The surface covered by this antibody Fv was a patch of helices and adjoining loops on 2-amino-3,7-dideoxy-D-threo-hept-6-ulosonate synthase from Klebsiella pneumoniae. All structures and binding outcomes described here came from computational prediction, and none was measured.

Target sequence: MELGADVIKTRFTGSPEDRLIVEAAGVPVLALGGPKTGIDGYFKFVQHCMQMGAKGVAVGRNITQDPQPAKVVAGLNAIIHENATAEDAYSLYMAK

Starting Fv: VH: EVQLVESGGGVVQPGGSLRLSCAASGFTFSSHIMSWIRQAPGKGLEWVSGITARYGFTYYRDSVKGRFTISRDNSRKTLYLQMNSLRAEDTAVYYCARYERDPSGYQYIDYWGQGTTVTVSS VL: DIVMTQTPLSLPVTPGEPASISCRSNQDLLYGDGGGLLEWYLQKPGQSPRLLIYKGSTRFSGVPDRFSGSGAGTDFTLRISRVEAEDVGVYYCMQSKNKPYTFGQGTKVDIK

In silico complex, binder last:
């Protein structure tokens, strides 16, 4: 392992076997992937990744191409940093 | 030194109300998820309610939902539990509990206050 | 709600001997490093609960190394390698997967 902080970005599948990615990595893991469905499905995927031991998620098209990217980020912060549910994140996304 | 000091317990008749407070010190209160956990006399531990730090999401066990309201005042470093429509089965010691976060981001309760006693009796 | 079942509910022990407490969940509590979304607490007589183990097997700072947590999925064990008199009290497991978080019934550990 090199000195300094390294992070691995790799694709999660949404299945319980995803925990093996974190176990094998030996360094913090940022999750890639997620369903092609709407943002509610993406937040469920993110919650799954956090339970598998991921450190967070990598920036991707779910954030950069969403019509409300700031609300996506708010939902992600709730899940990643506050142990919030995917439903809670969706409520932040839908708020006026 | 981390401290959590609960207060506001007492004796109340069924249908009555109490407001519990938990004064926090020795840590950055506004950064921590908080919970109330209770223990009826001679019984086990029961999680009652929780509140997140930044967005203030609240969660309740089903038996108290609609009757209890958890809240926080970050400027006063205080957690609250407003308890309405109290019932005999709400009789318990109520503990304030703080969540901590390990380097991997996993969150767990690492500190409990000494508790405050609520007795609901006629 | 996730149901947590502890066995035994009462555990008389002889100082110096090992002890084990089992905690079983009706739902999978897997976490990504071979641990679990599960904590162990000890409530000594007249005191508030104190954390022993989090994440299934990670010993909290200051907890003696005679305490260890193991297990994965639905079955978890707290072991005390050599019981001491100060270990008397009620041990609780708690799942931290889904709200409402839930505790086992408790295991009362007493000296024989």

Binder residues carry H: or L: for the heavy or light chain, target residues have no prefix, and numbering is sequential along each chain. At the start, CDR-H2 gathered around E82 and reached D88 and L92, CDR-H3 met I80, H81 and K55, and CDR-L1 lay against R19, M52 and G53. Each round was compared with the parent, the best design up to that point.

Round 1 tried H:Q107F in CDR-H3, where the glutamine had hydrogen-bonded to the H81 backbone. The modelled interface improved, and the mutation was kept. The phenylalanine packed against H81, E82 and N83. Covering this stretch with a broad ring apparently outweighed losing both the glutamine's bond and that of H:R101 to the H81 backbone.

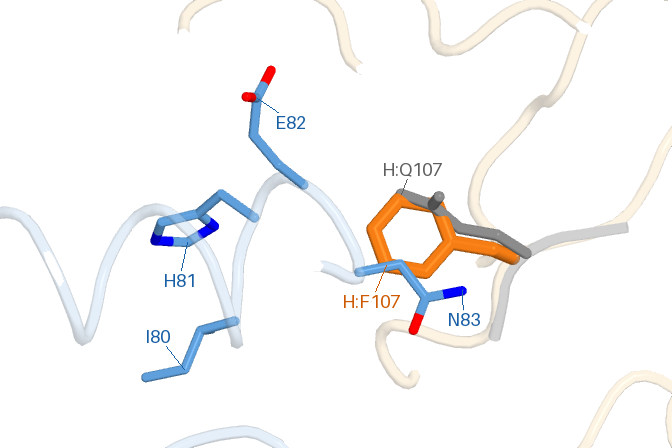
H:Q107F beside H81, E82 and N83, with the old side chain gray, the new one orange and target residues blue. Each close-up shows one of several predicted models, with close polar atoms joined by dashes; the text goes by what most predictions agree on, which may be fewer bonds.

In round 2, H:G105N placed a side chain on a CDR-H3 glycine that had no steady target contact. This improved the modelled interface and was carried forward. The asparagine hydrogen-bonded to the K55 backbone and L:Y31 gained packing on M52, although H:R101 lost its bond to the I80 backbone. The new amide probably helped anchor the loop.

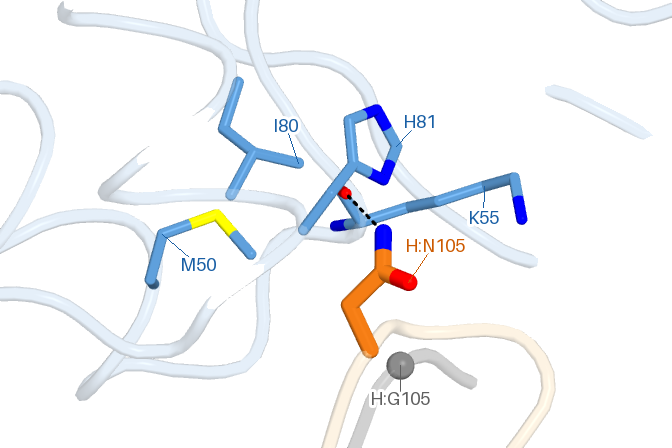
H:G105N with M50, K55, I80 and H81.

Round 3 made L:L37Y at a CDR-L1 leucine that only grazed Q51. The modelled interface deteriorated, so leucine stayed. The tyrosine packed on Q51, but L:Y31 lost Q51 and M52, and H:N105 switched its backbone partner from K55 to I80. The larger side chain may have crowded its neighbours.

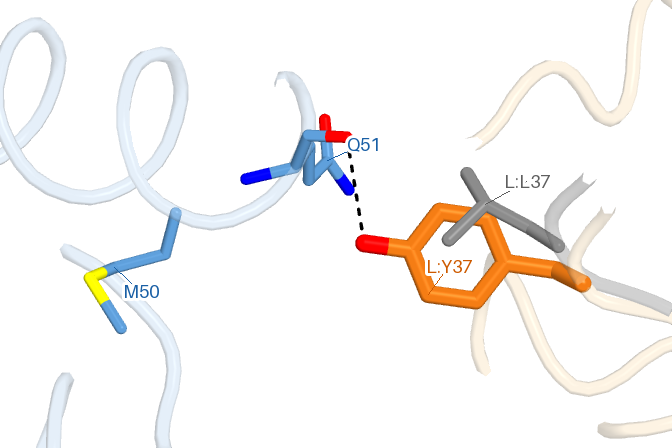
L:L37Y with M50 and Q51.

Round 4 combined H:P103E and L:D33Y. The CDR-H3 proline had bonded to K55 through its backbone, and the CDR-L1 aspartate had brushed V22 and E23. With the pair, the modelled interface improved, and both joined the parent. The glutamate kept the backbone bond, while the tyrosine only skimmed R19 and E23. Adding negative charge near K55 or removing it near E23 could have helped, but neither mutation could be credited alone.

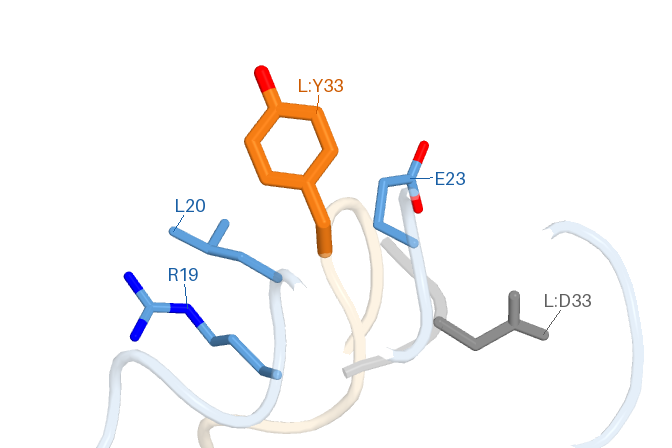
L:D33Y near R19, L20 and E23, with the old binder laid onto the new pose.

In round 5, H:N105G removed the asparagine that bonded to the K55 backbone. The modelled interface deteriorated sharply, and the reversal was dropped. Glycine made no steady contact. H:R101 regained the I80 backbone but stopped packing on H81, and the light chain lost contacts with Q51 and M52. Together with round 2, this suggested that the asparagine steadied the surrounding interface.

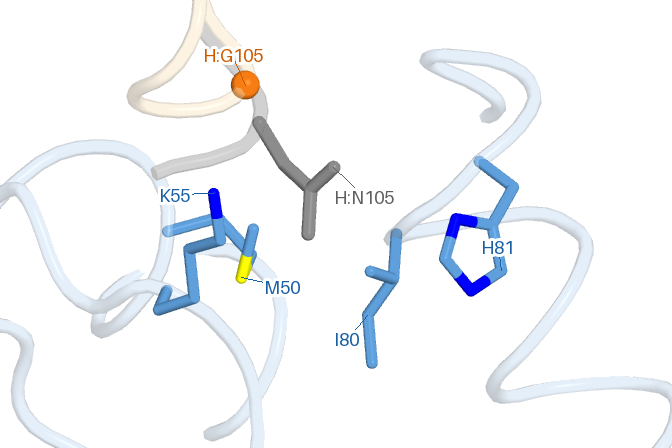
H:N105G with M50, K55, I80 and H81.

Round 6 tested H:F107H on the ring that covered H81, E82 and N83. A large deterioration of the modelled interface followed, and phenylalanine was retained. Histidine packed on H81 and N83 and bonded to the H81 backbone, as H:R101 again did, but packing on E82 disappeared. As in round 1, nonpolar coverage seemed more valuable here than hydrogen bonds.

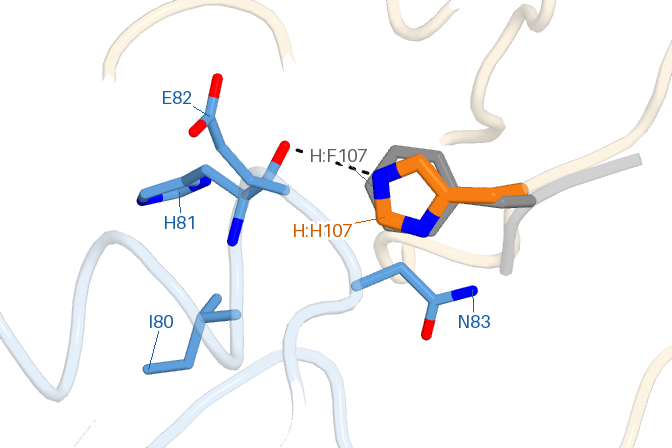
H:F107H with I80, H81, E82 and N83.

Round 7 brought H:F57N to CDR-H2, where the phenylalanine rested on A84, D88 and L92. The modelled interface deteriorated greatly, leaving the parent in place. Asparagine bonded to E82 but kept only L92 as a packing partner. The pose shifted, H:Y55 came off A78 and L92, and H:A53 lost its bond to E82. New hydrogen bonds elsewhere did not compensate, suggesting that the ring had helped seat the whole loop.

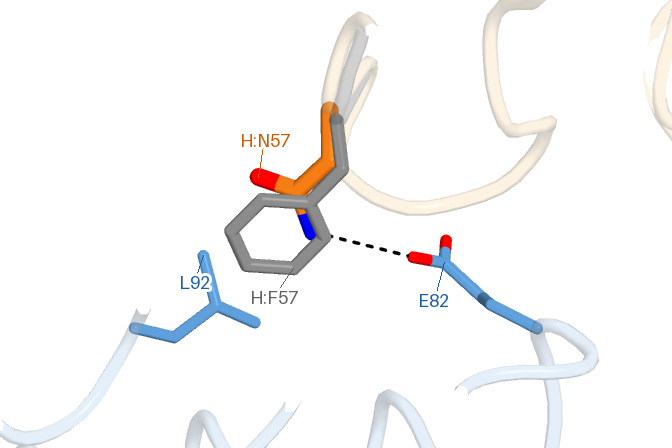
H:F57N with E82 and L92, the old binder laid onto the new pose.

H:F107S, in round 8, exchanged the ring over H81, E82 and N83 for a small hydroxyl side chain. The modelled interface deteriorated severely, and the mutation was discarded. Serine scarcely reached N83, and H:F57 lost A84. It was presumably too short to cover the site, and the return of the H:R101 bond to the H81 backbone was no substitute.

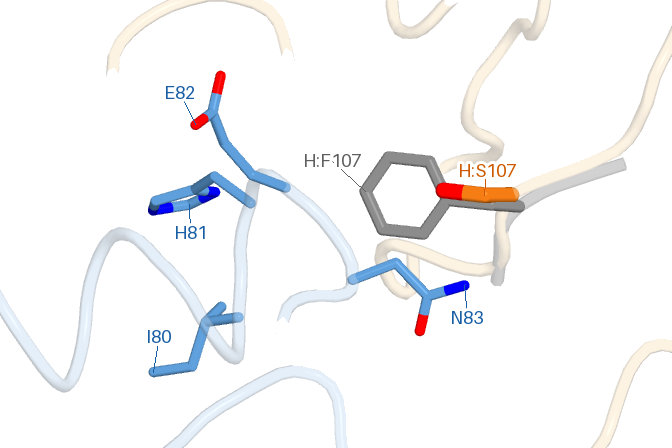
H:F107S with I80, H81, E82 and N83.

Round 9 paired H:F107M with L:L37F, replacing the phenylalanine on H81, E82 and N83 and the leucine that now packed on Q51. Neither was kept, as the modelled interface deteriorated heavily. Both new residues retained their predecessors' partners, though L:K97 lost its backbone bond to Q51 and L:Y31 left M52. Flexible methionine may have fitted less well than a flat ring, or the light-chain aromatic may have crowded its site. The round could not separate these effects.

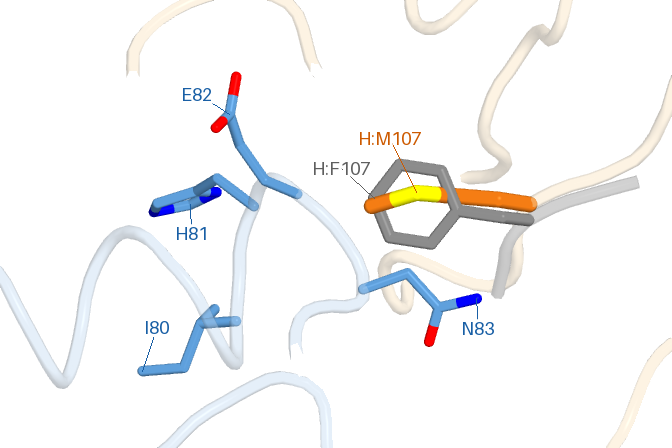
H:F107M with I80, H81, E82 and N83.

Round 10 introduced L:Y33M and L:L37I, where the tyrosine had skimmed R19 and E23 and the leucine had packed on Q51. The modelled interface was essentially unchanged, and the parent stood. Methionine packed on V22, and isoleucine kept Q51. Both swaps appeared tolerable, although opposing effects could have cancelled.

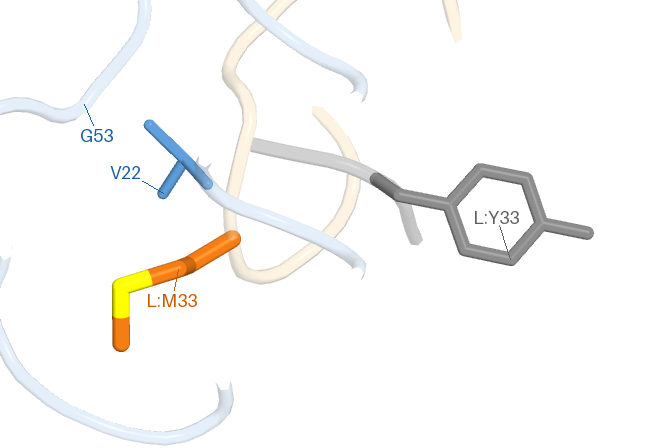
L:Y33M with V22 and G53, the old binder laid onto the new pose.

In round 11, L:Y31N shortened a CDR-L1 residue lying across Q51, M52 and G53. The modelled interface held roughly level, so tyrosine remained. Asparagine packed only on M52, while L:G32 gained a backbone-to-backbone hydrogen bond with E23. That bond may have offset the lost packing.

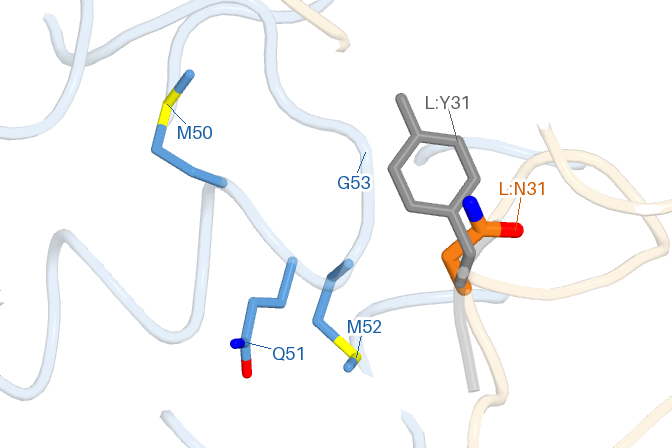
L:Y31N with M50, Q51, M52 and G53.

Round 12 made H:A53V at a CDR-H2 alanine whose backbone bonded to E82. Here the modelled interface deteriorated, and alanine was kept. The bond survived, H:Y55 gained A74 and L:Y31 lost M52. These contacts did not clearly explain the result, though a branched side chain might have strained the turn around E82.

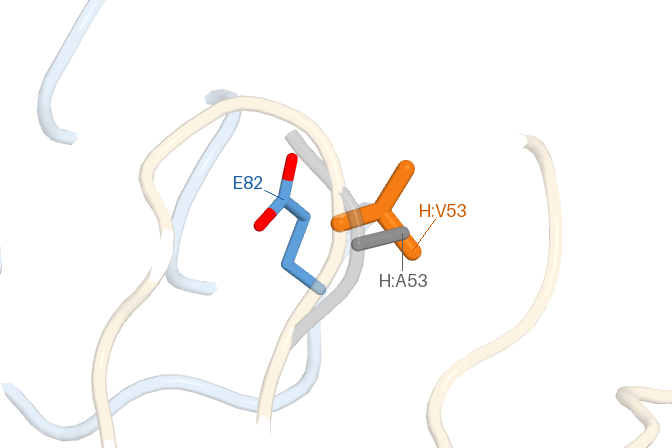
H:A53V with E82.

Round 13 tried H:S104E on a CDR-H3 serine that sat against K55. The mutation made the modelled interface deteriorate and was set aside. Despite the nearby positive charge, glutamate packed on P28 instead of K55, and L:Y31 and L:L37 lost M52 and Q51 respectively. The longer side chain probably did not fit where serine had.

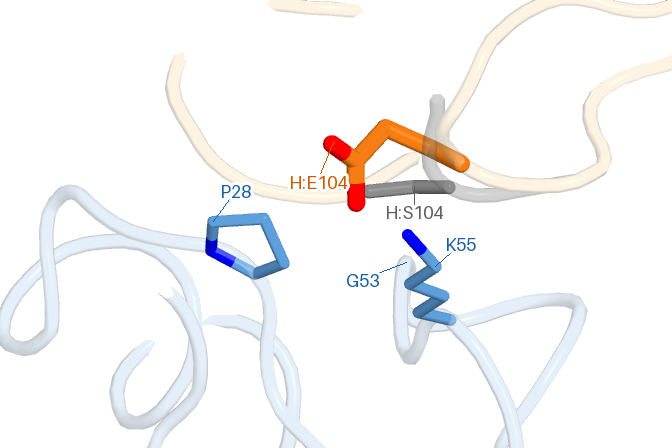
H:S104E with P28, G53 and K55.

In round 14, L:Y33G removed the side chain that lightly touched R19 and E23. The modelled interface stayed about the same, and the parent was retained. Glycine only brushed V22, M52 and G53, and L:Y31 lost M52. The tyrosine ring therefore seemed dispensable, so the gain in round 4 more likely came from removing the aspartate or from H:P103E.

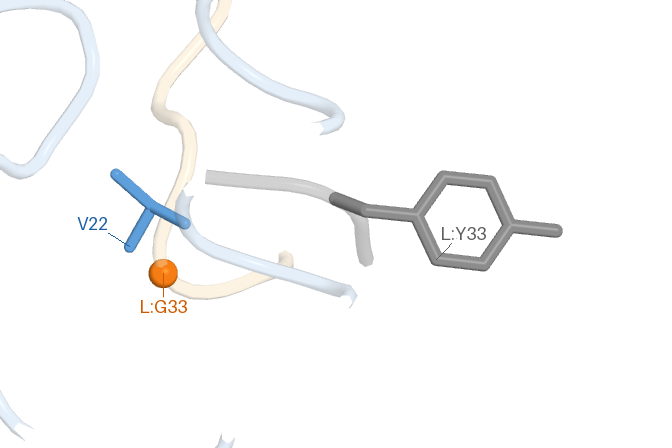
L:Y33G near V22, with the old binder laid onto the new pose.

Round 15 tested H:Y55H in CDR-H2. The tyrosine had packed on N77, A78, E82 and L92 and bonded to E82 through its backbone. The modelled interface deteriorated, and tyrosine stayed. Histidine added a hydrogen bond to E82 but no longer reached N77 or A78, and H:A53 lost its own E82 bond. Spanning the helix face apparently mattered more than the added polar contact.

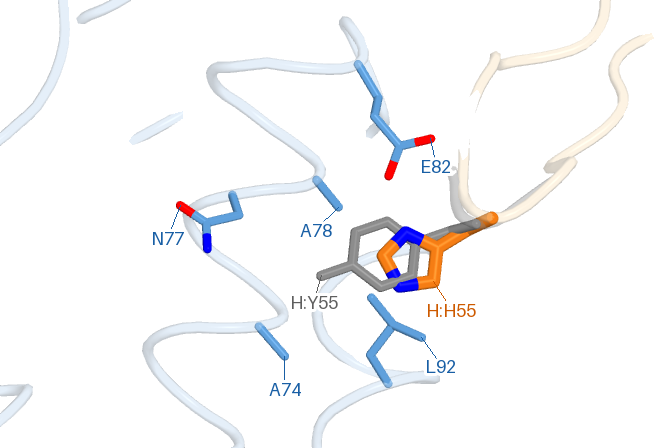
H:Y55H with A74, N77, A78, E82 and L92.

Round 16 combined H:R54Q, at a CDR-H2 arginine whose backbone bonded to E82, with H:F107I, at the ring on H81, E82 and N83. The modelled interface deteriorated steeply, and both were dropped. Glutamine preserved the backbone bond, but isoleucine missed H81, H:Y55 stopped packing on E82, and the light chain lost contacts with Q51 and M52. Earlier rounds made the missing ring a plausible cause, although losing the arginine's charge could also have contributed.

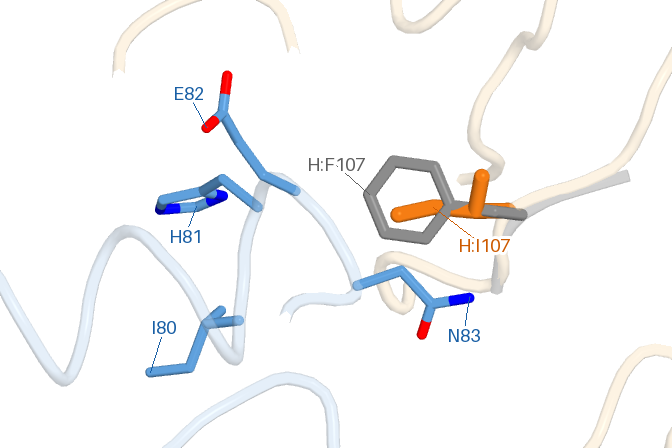
H:F107I with I80, H81, E82 and N83.

Round 17 made H:Y59H at a CDR-H2 tyrosine that both packed on D88 and hydrogen-bonded to it. The parent was kept because the modelled interface deteriorated. Histidine held the bond but lost the packing, and L:Y31 left M52. The larger ring probably supplied coverage that the bond alone could not replace.

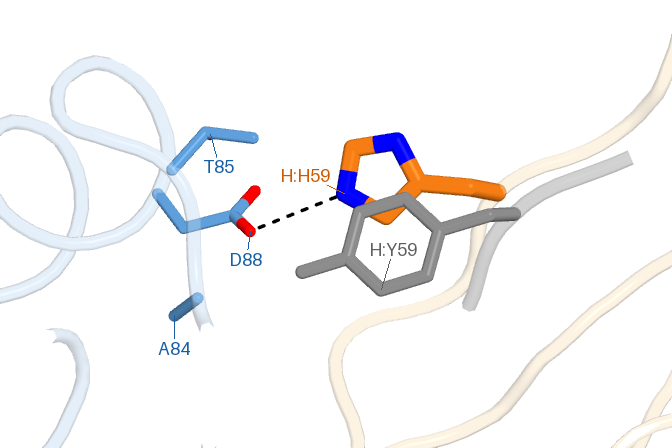
H:Y59H with A84, T85 and D88.

The best design overall was the one from round 4, carrying H:P103E, H:G105N, H:Q107F and L:D33Y. Its modelled interface was confidently predicted and greatly improved over the start.

Final Fv: VH: EVQLVESGGGVVQPGGSLRLSCAASGFTFSSHIMSWIRQAPGKGLEWVSGITARYGFTYYRDSVKGRFTISRDNSRKTLYLQMNSLRAEDTAVYYCARYERDESNYFYIDYWGQGTTVTVSS VL: DIVMTQTPLSLPVTPGEPASISCRSNQDLLYGYGGGLLEWYLQKPGQSPRLLIYKGSTRFSGVPDRFSGSGAGTDFTLRISRVEAEDVGVYYCMQSKNKPYTFGQGTKVDIK

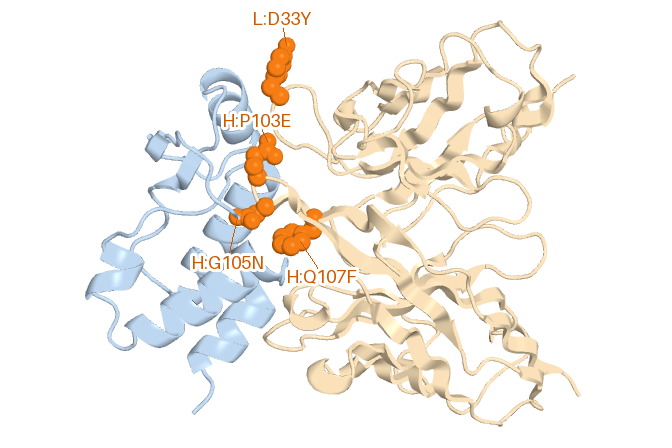
The final complex, with the target pale blue, the binder pale orange and side chains that differ from the start as orange spheres.

The predictions favored a binder centred on H81, E82 and N83, with E82 held by H:T52 and the CDR-H2 backbone, and large aromatic side chains around it. Phenylalanine suited H:107 over that stretch and H:57 on A84, D88 and L92, while tyrosine suited H:55 along the helix and H:59 at D88. Near K55, they favored asparagine at H:105 to bond with the target backbone, beside a small serine at H:104. CDR-L1 was more forgiving at L:31 and L:33, although L:37 did best with an aliphatic residue. The changes to avoid were trading the heavy-chain rings for smaller polar groups, even ones that gained a hydrogen bond, returning H:105 to glycine, and adding bulk at H:53, H:104 or L:37.